User: I have a nanobody design against the site-specific recombinase XerD from Thermaerobacter subterraneus.

Target: MEAAILRFLKSLEAQGRSASTLKAYRWWLGRYARWCEEAGVDFRKASYQDMERFRDWLVAQGIQPQSRRQTITAVRSFYDFLAREGEVPANPVPRGLR

Starting nanobody: QVQLVESGGGLAKPGGSLRLSCVATGTISSEYFAGWYRQAPGKDRELVAEIFFGSLRIYADSVKGRFTISRDDAKNAVYLQMSDLKSEDTAVYYCNIAEYNDGSPYPDFDQYWGQGTRVTVSS

The two are predicted to dock like this:
């Protein structure tokens, strides 16, 4: 998972995203990576139900709605990148997931 | 108030190894970046390694395959295992913890820095 996240962050840097934006993405994707490890989820095989479980885990951690939304947006962007690169068949993040 | 205490620096020969430790005292959240930066004489401080939540790691290209960052959340400790040391690794090494401010609509971090530990690599 680390290598995939680092490739995604490198693509954002190449697109001219700021250092502060890259640090924020590292933070939000770090939350997701931690959850995948703790939940035993293979990120390449994550289901839409796994994304709902991740959202519920964020709530259980006491993470505020705006920060949860930002985290889920970062995960959605990460899977858009993976789908474009052919590393996953489709983005598992539901369009309306909050 | 968070205070960071580094240790494990010193003199090493080329090809040698050192293990740096950083222990945080005080209260921090479970959500933080931990990292090591270094500053050689006459140069800017540069990132060496950073770890997020115990598993996501970033390394400077110059140290990949030689250095390993880790953390022990039970001890509030961050480690840098340095192997195959080179003269260009000579620097003051600083521990950094960046704690996320979840109350902000933007990513915002409270940062804490150690005083540094000196690493000297010479024959």

How does it sit?

Reply: Every structure and effect here comes from a computational prediction of the interface, not from measurement. Numbering is sequential along each chain, without antibody conventions.

The nanobody covers a mostly helical surface. Its Glu31, Phe33, Tyr100 and Phe109 gather around target Trp27. Binder Glu50 forms a salt bridge with target Arg26, and binder Glu31 and Asp102 with target Arg31. In CDR2, Phe53 lies against target Gly30, Arg31 and Arg34, while Arg57 pairs with target Glu2.

User: Is p.Tyr100Leu in the nanobody an improvement or a regression?

Reply: A predicted improvement. In CDR3, Tyr100 touches target Trp27 and Arg31 and hydrogen-bonds to Ser67. Leucine keeps only Trp27, while binder Glu50 gains a salt bridge to target Lys23. A compact nonpolar side chain may fit better here. This variant becomes the parent sequence.

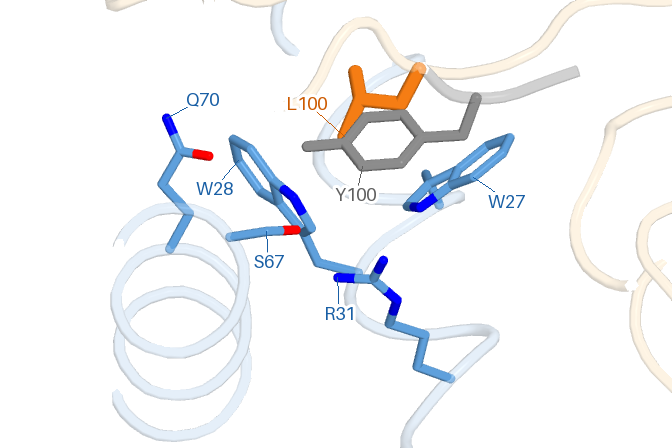
Binder p.Tyr100Leu near target Trp27, Arg31 and Ser67, with the old side chain gray, the new one orange and target residues blue. Each close-up shows one of several predicted models, with close polar atoms joined by dashes; only those that persist from model to model count as bonds in the text.

User: What does p.Phe33Trp do to complex formation?

Reply: It is predicted to be disfavoured. Phe33, in CDR1, rests against target Lys23, Arg26 and Trp27. With tryptophan, no reliable pose emerges, so crowding by the larger ring is only a guess.

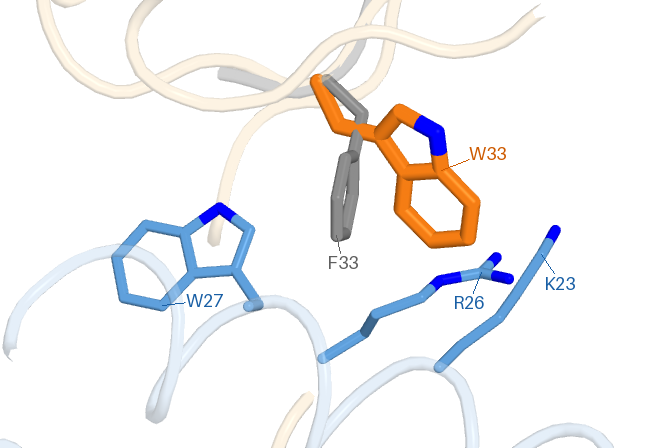
Binder p.Phe33Trp near target Lys23, Arg26 and Trp27.

User: Does p.Leu56Ile with p.Gln111Thr improve on the parent sequence?

Reply: No, it is a predicted step backward. In CDR2, Leu56 touches target Glu2 and Ile5, whereas isoleucine reaches only Ile5. Binder Glu50 also loses target Lys23. Position 111 makes no lasting contact either way, but the mutations' effects cannot be separated.

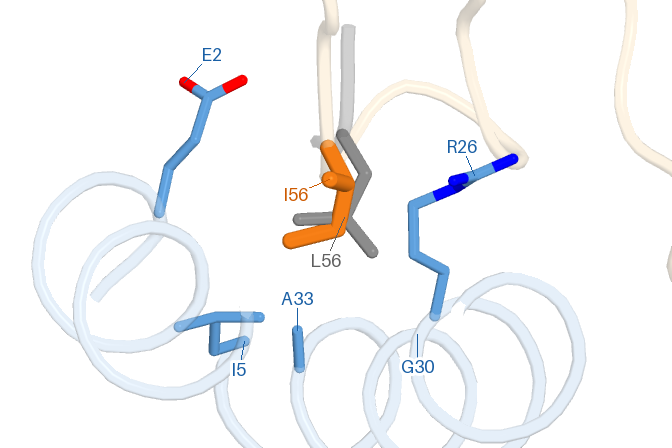
Binder p.Leu56Ile near target Glu2 and Ile5.

User: Briefly, what is the expected effect of p.Gly103Asp with p.Phe109Tyr?

Reply: They are expected to diminish binding. In CDR3, Phe109 lies against target Lys23, Ala24 and Trp27. Tyrosine drops Ala24, and binder Glu50 loses target Lys23. Position 103 stays clear of the target, yet replacing glycine could restrict the loop, so either mutation may be responsible.

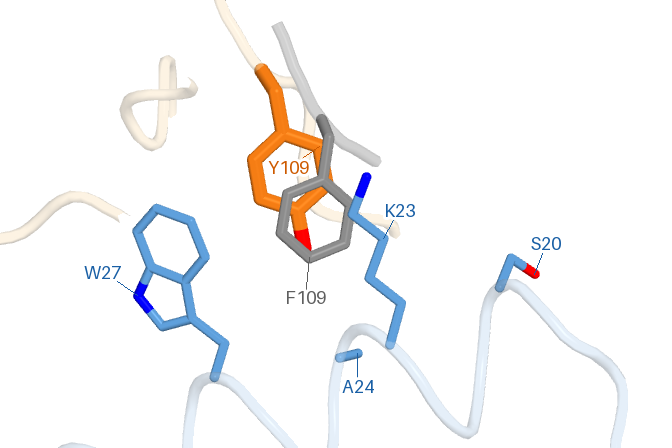
Binder p.Phe109Tyr near target Lys23, Ala24 and Trp27.

User: Is the effect of p.Asp102Glu on affinity positive, negative or null?

Reply: Positive, as modelled. Both CDR3 acids form a salt bridge with target Arg31 and a hydrogen bond with Ser67, so the contacts don't explain the gain. Glutamate's extra reach may ease the geometry. It joins the parent sequence.

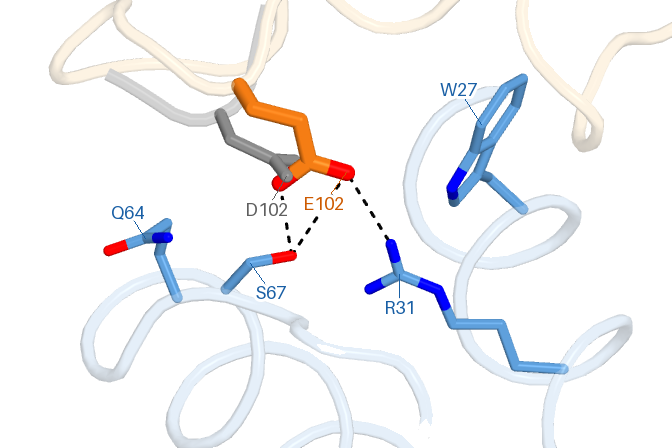
Binder p.Asp102Glu near target Arg31 and Ser67.

User: Is p.Phe52Tyr a gain or a loss?

Reply: A predicted loss. This CDR2 ring moves from target Trp27 and Gly30 to Arg26, which binder Phe33 stops touching. Binder Phe53 picks up target Trp27, Gly30 and Arg31. The added hydroxyl may force an awkward rearrangement among neighbouring rings.

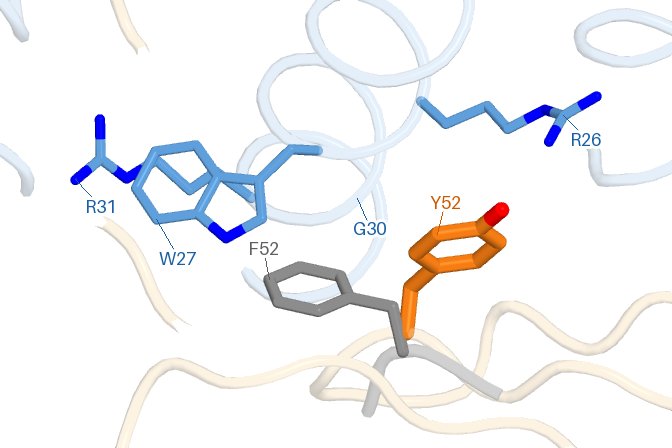
Binder p.Phe52Tyr near target Arg26, Trp27 and Gly30.

User: How does p.Phe109His affect complex formation?

Reply: It is predicted to be strongly disfavoured. Histidine holds none of phenylalanine's contacts with target Lys23, Ala24 and Trp27. Salt bridges from binder Glu50 to target Lys23 and binder Glu102 to target Arg31 also disappear. The smaller, polar ring seems a poor anchor on this patch.

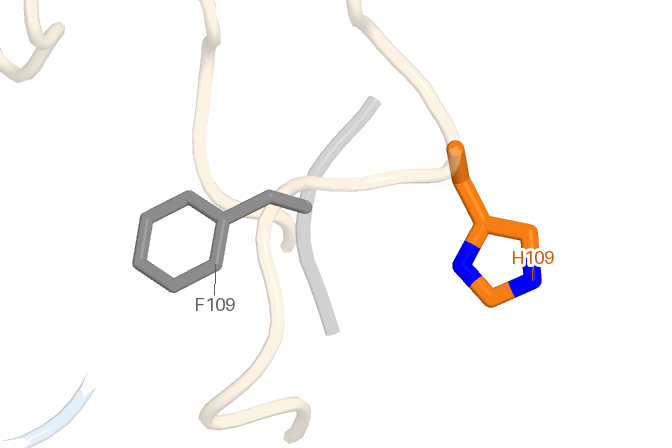
Binder p.Phe109His, with the old binder laid onto the new pose and no target residue close enough to draw.

User: Is p.Tyr32Trp an improvement?

Reply: No, it is a large predicted step backward. Either CDR1 residue only grazes target Trp27, but binder Phe33 loses target Arg26, binder Glu50 loses target Lys23, and the CDR2 rings shift. The extra bulk probably acts indirectly, by disturbing neighbours.

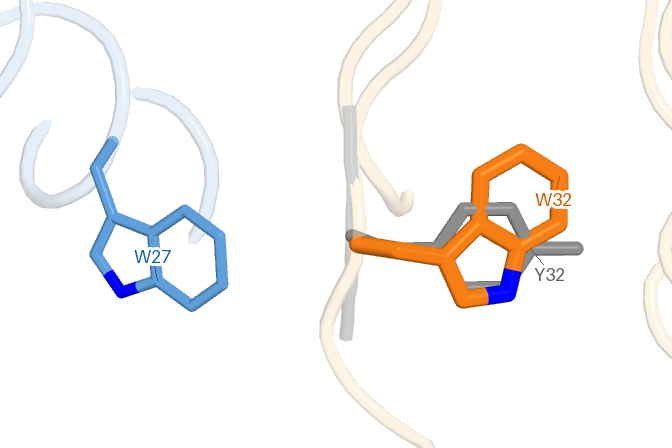
Binder p.Tyr32Trp near target Trp27.

User: What should I expect from p.Phe53Leu?

Reply: It is expected to enhance binding. Both side chains rest against target Arg34, and binder Ile58 loses target Leu6, so the contacts offer no clear reason. An aromatic ring appears unnecessary here. Leu53 enters the parent sequence.

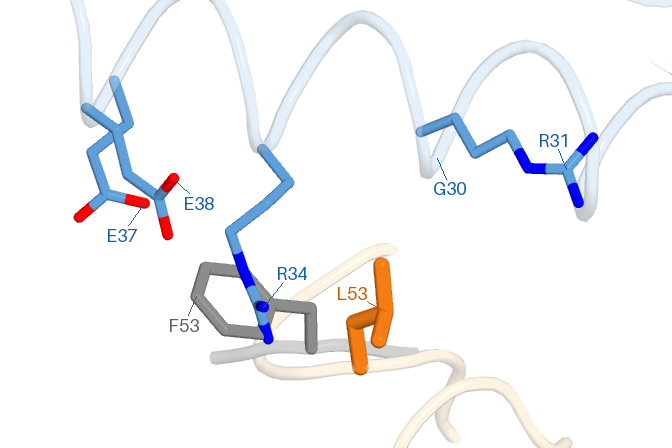
Binder p.Phe53Leu near target Gly30, Arg31 and Arg34.

User: Which way does p.Leu100Tyr move affinity?

Reply: The predicted effect is strongly negative. The restored tyrosine still touches target Trp27 and adds a hydrogen bond to Gln70. As before, leucine does better without such a bond, suggesting that fit matters more here.

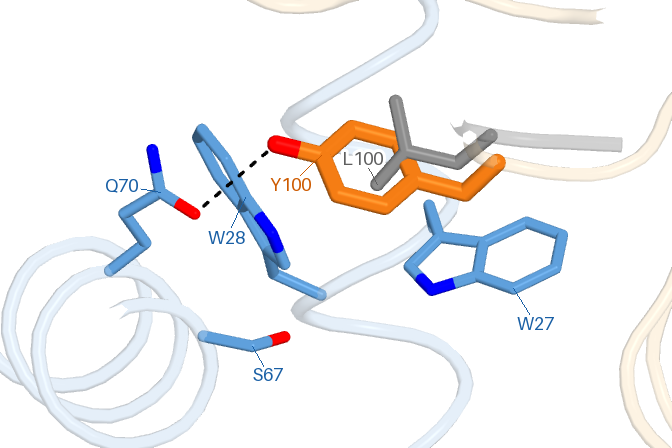
Binder p.Leu100Tyr near target Trp27 and Gln70.

User: Is p.Ile58Gln an improvement or a regression?

Reply: Neither; it is predicted to perform on par. In CDR2, isoleucine's packing against target Arg26 gives way to a hydrogen bond with the same residue, apparently an even trade. The parent sequence keeps Ile58.

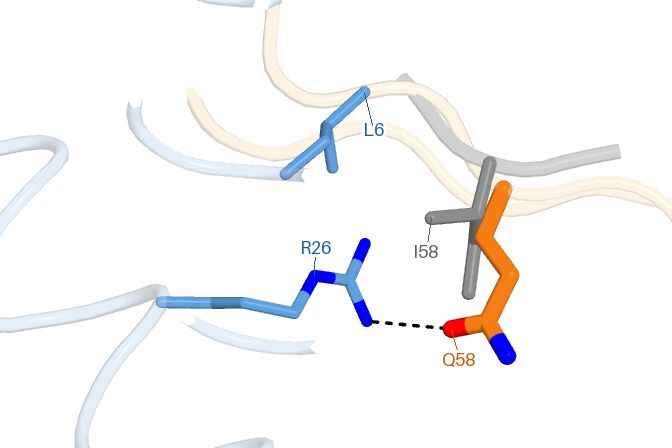
Binder p.Ile58Gln near target Leu6 and Arg26.

User: With Leu53 present, what does p.Phe52Tyr do to complex formation?

Reply: It is predicted to leave it about unchanged. The ring again swaps target Trp27 and Gly30 for Arg26, but other contacts hold. A smaller neighbour at 53 may make the move easier to accommodate. Phe52 stays.

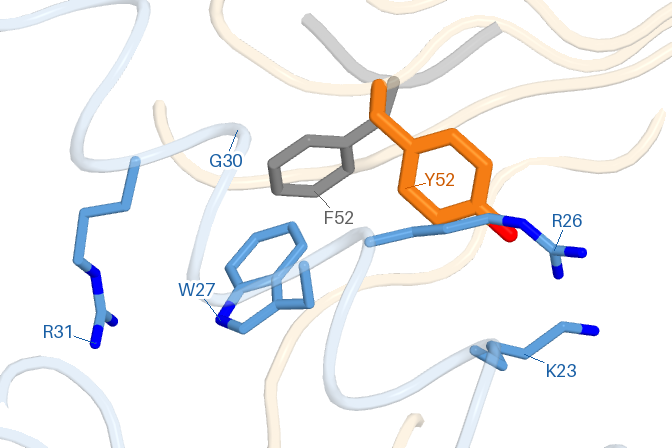
Binder p.Phe52Tyr near target Arg26, Trp27 and Gly30.

User: Does p.Ile58Phe beat the parent sequence?

Reply: No, it is predicted to fall behind. Phenylalanine keeps target Arg26 and adds Ile5, so lost contacts are not the explanation. Since isoleucine and glutamine perform alike, the ring may simply be too bulky.

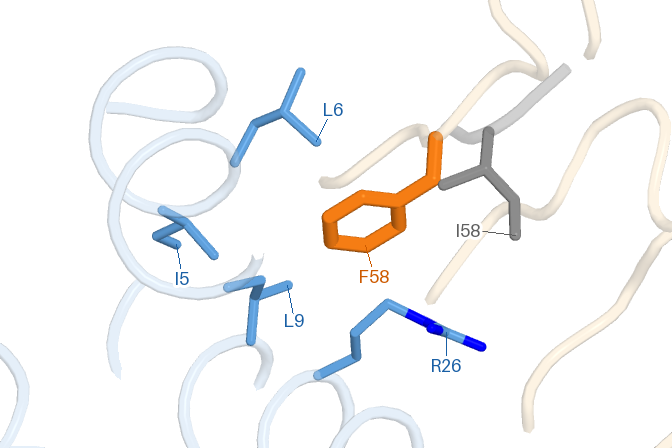
Binder p.Ile58Phe near target Ile5 and Arg26.

User: In short, what is expected of p.Leu100Lys?

Reply: It is expected to diminish binding greatly. Lysine still lies against target Trp27, but binder Glu102 loses its hydrogen bond to target Ser67. A positive charge probably suits this aromatic spot poorly, especially on an already basic surface.

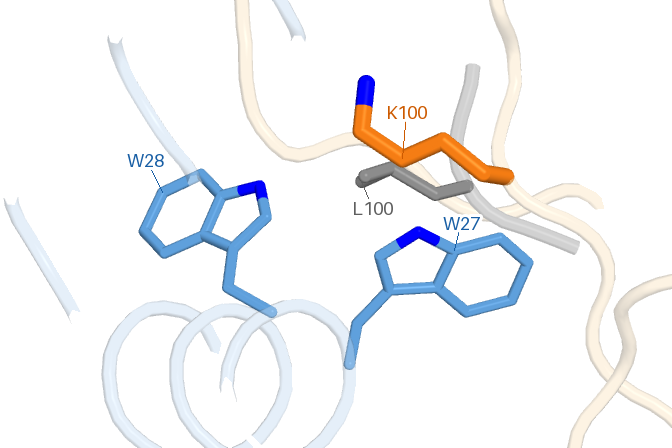
Binder p.Leu100Lys near target Trp27 and Trp28.

User: Is p.Glu102Met with p.Phe109Tyr positive, negative or null for affinity?

Reply: Strongly negative in the prediction. Methionine gives up glutamate's bonds to target Arg31 and Ser67 and touches Ile63 instead. Tyr109 keeps target Lys23 but loses Ala24 and Trp27, and the whole pose shifts. Losing the charge pair plausibly matters, though neither mutation is isolated.

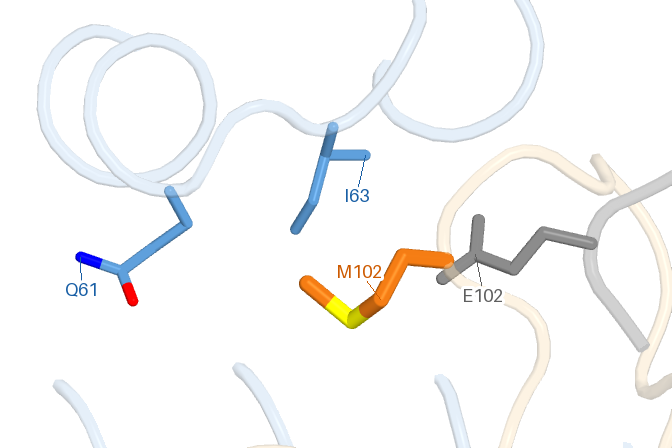
Binder p.Glu102Met near target Gln61 and Ile63, with the old binder laid onto the new pose.

User: Is p.Glu50Leu better or worse than the parent sequence?

Reply: Far worse, as predicted. In CDR2, Glu50 forms salt bridges with target Lys23 and Arg26, whereas leucine merely brushes Arg26. Binder Arg57 also loses its salt bridge to target Glu2. An acid between those two positive charges seems to hold the arrangement together.

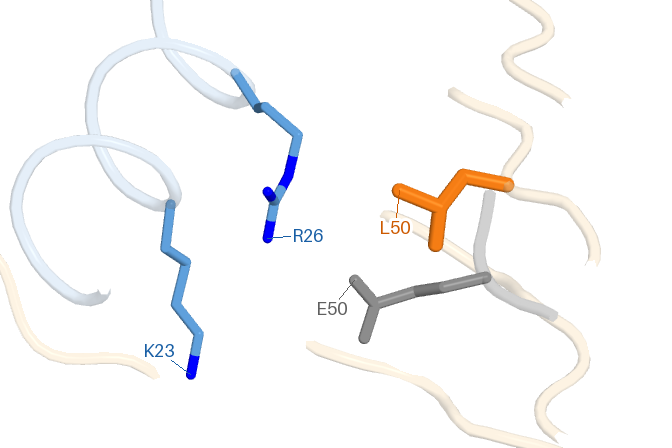
Binder p.Glu50Leu near target Lys23 and Arg26.

User: What does p.Phe52Leu mean for complex formation?

Reply: It is predicted to be strongly disfavoured. Leucine retains target Trp27 but loses Gly30, and new contacts elsewhere do not compensate. Tyrosine is tolerated in this same parent sequence, so the position seems to need a broad aromatic ring.

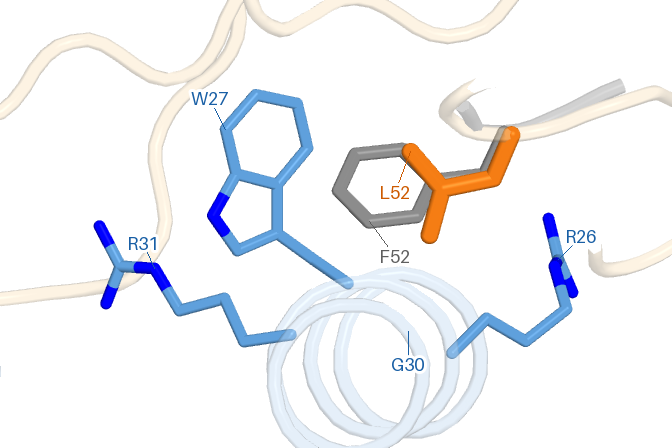
Binder p.Phe52Leu near target Trp27 and Gly30.

User: Is p.Phe33Ala with p.Phe52Tyr an improvement?

Reply: Yes, a predicted improvement, and both are kept. Ala33 retains only target Trp27, giving up Lys23 and Arg26. Tyr52 leaves target Gly30, packs against all three of those residues and hydrogen-bonds to Lys23. Binder Leu53 gains target Gly30 and Arg31, and binder Ser30's backbone bonds to target Arg34. Tyr52 alone brings no gain, so alanine may be making room for it, although Ala33 is never tested alone.

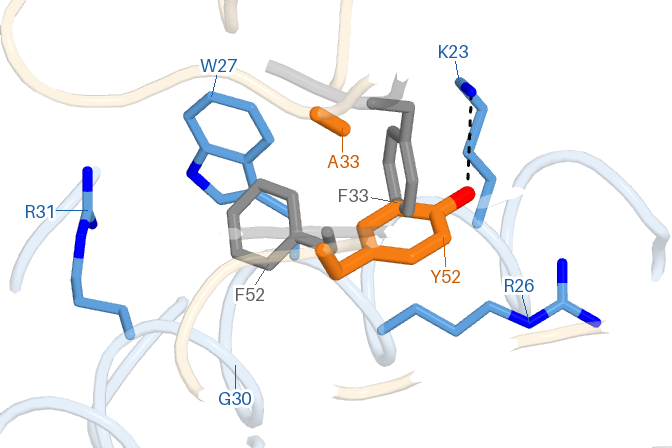
Binder p.Phe33Ala and p.Phe52Tyr near target Lys23, Arg26 and Trp27.

User: Which design is best overall?

Reply: That variant, which carries p.Phe33Ala, p.Phe52Tyr, p.Phe53Leu, p.Tyr100Leu and p.Asp102Glu. It is predicted to bind far better than the start, with a confidently modelled interface.

Final nanobody: QVQLVESGGGLAKPGGSLRLSCVATGTISSEYAAGWYRQAPGKDRELVAEIYLGSLRIYADSVKGRFTISRDDAKNAVYLQMSDLKSEDTAVYYCNIAELNEGSPYPDFDQYWGQGTRVTVSS

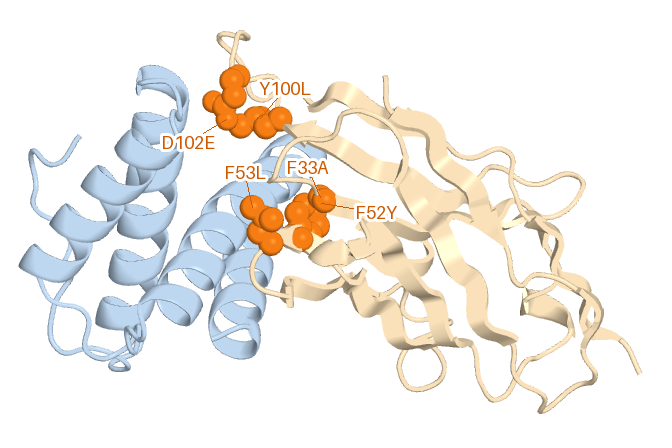
The whole final complex, with the target pale blue, the binder pale orange and side chains that differ from the start as orange spheres.

User: What does this target want from a binder?

Reply: The predictions favour close packing around target Trp27, flanked by acids that meet the nearby positive charges. On the binder, that means leucine at 100, phenylalanine at 109 and an aromatic ring at 52, best as tyrosine paired with alanine at 33. Glu50 serves target Lys23 and Arg26, and Glu102 serves target Arg31 and Ser67. Leucine suits position 53 beside target Arg34, while 58 accepts isoleucine or glutamine.

They disfavour extra bulk at binder positions 32, 33 and 58, tyrosine or lysine at 100, histidine at 109, leucine at 52 and removing the acid at 50. An added contact or hydrogen bond does not guarantee a predicted gain, and a side chain's value can depend on the room its neighbours leave.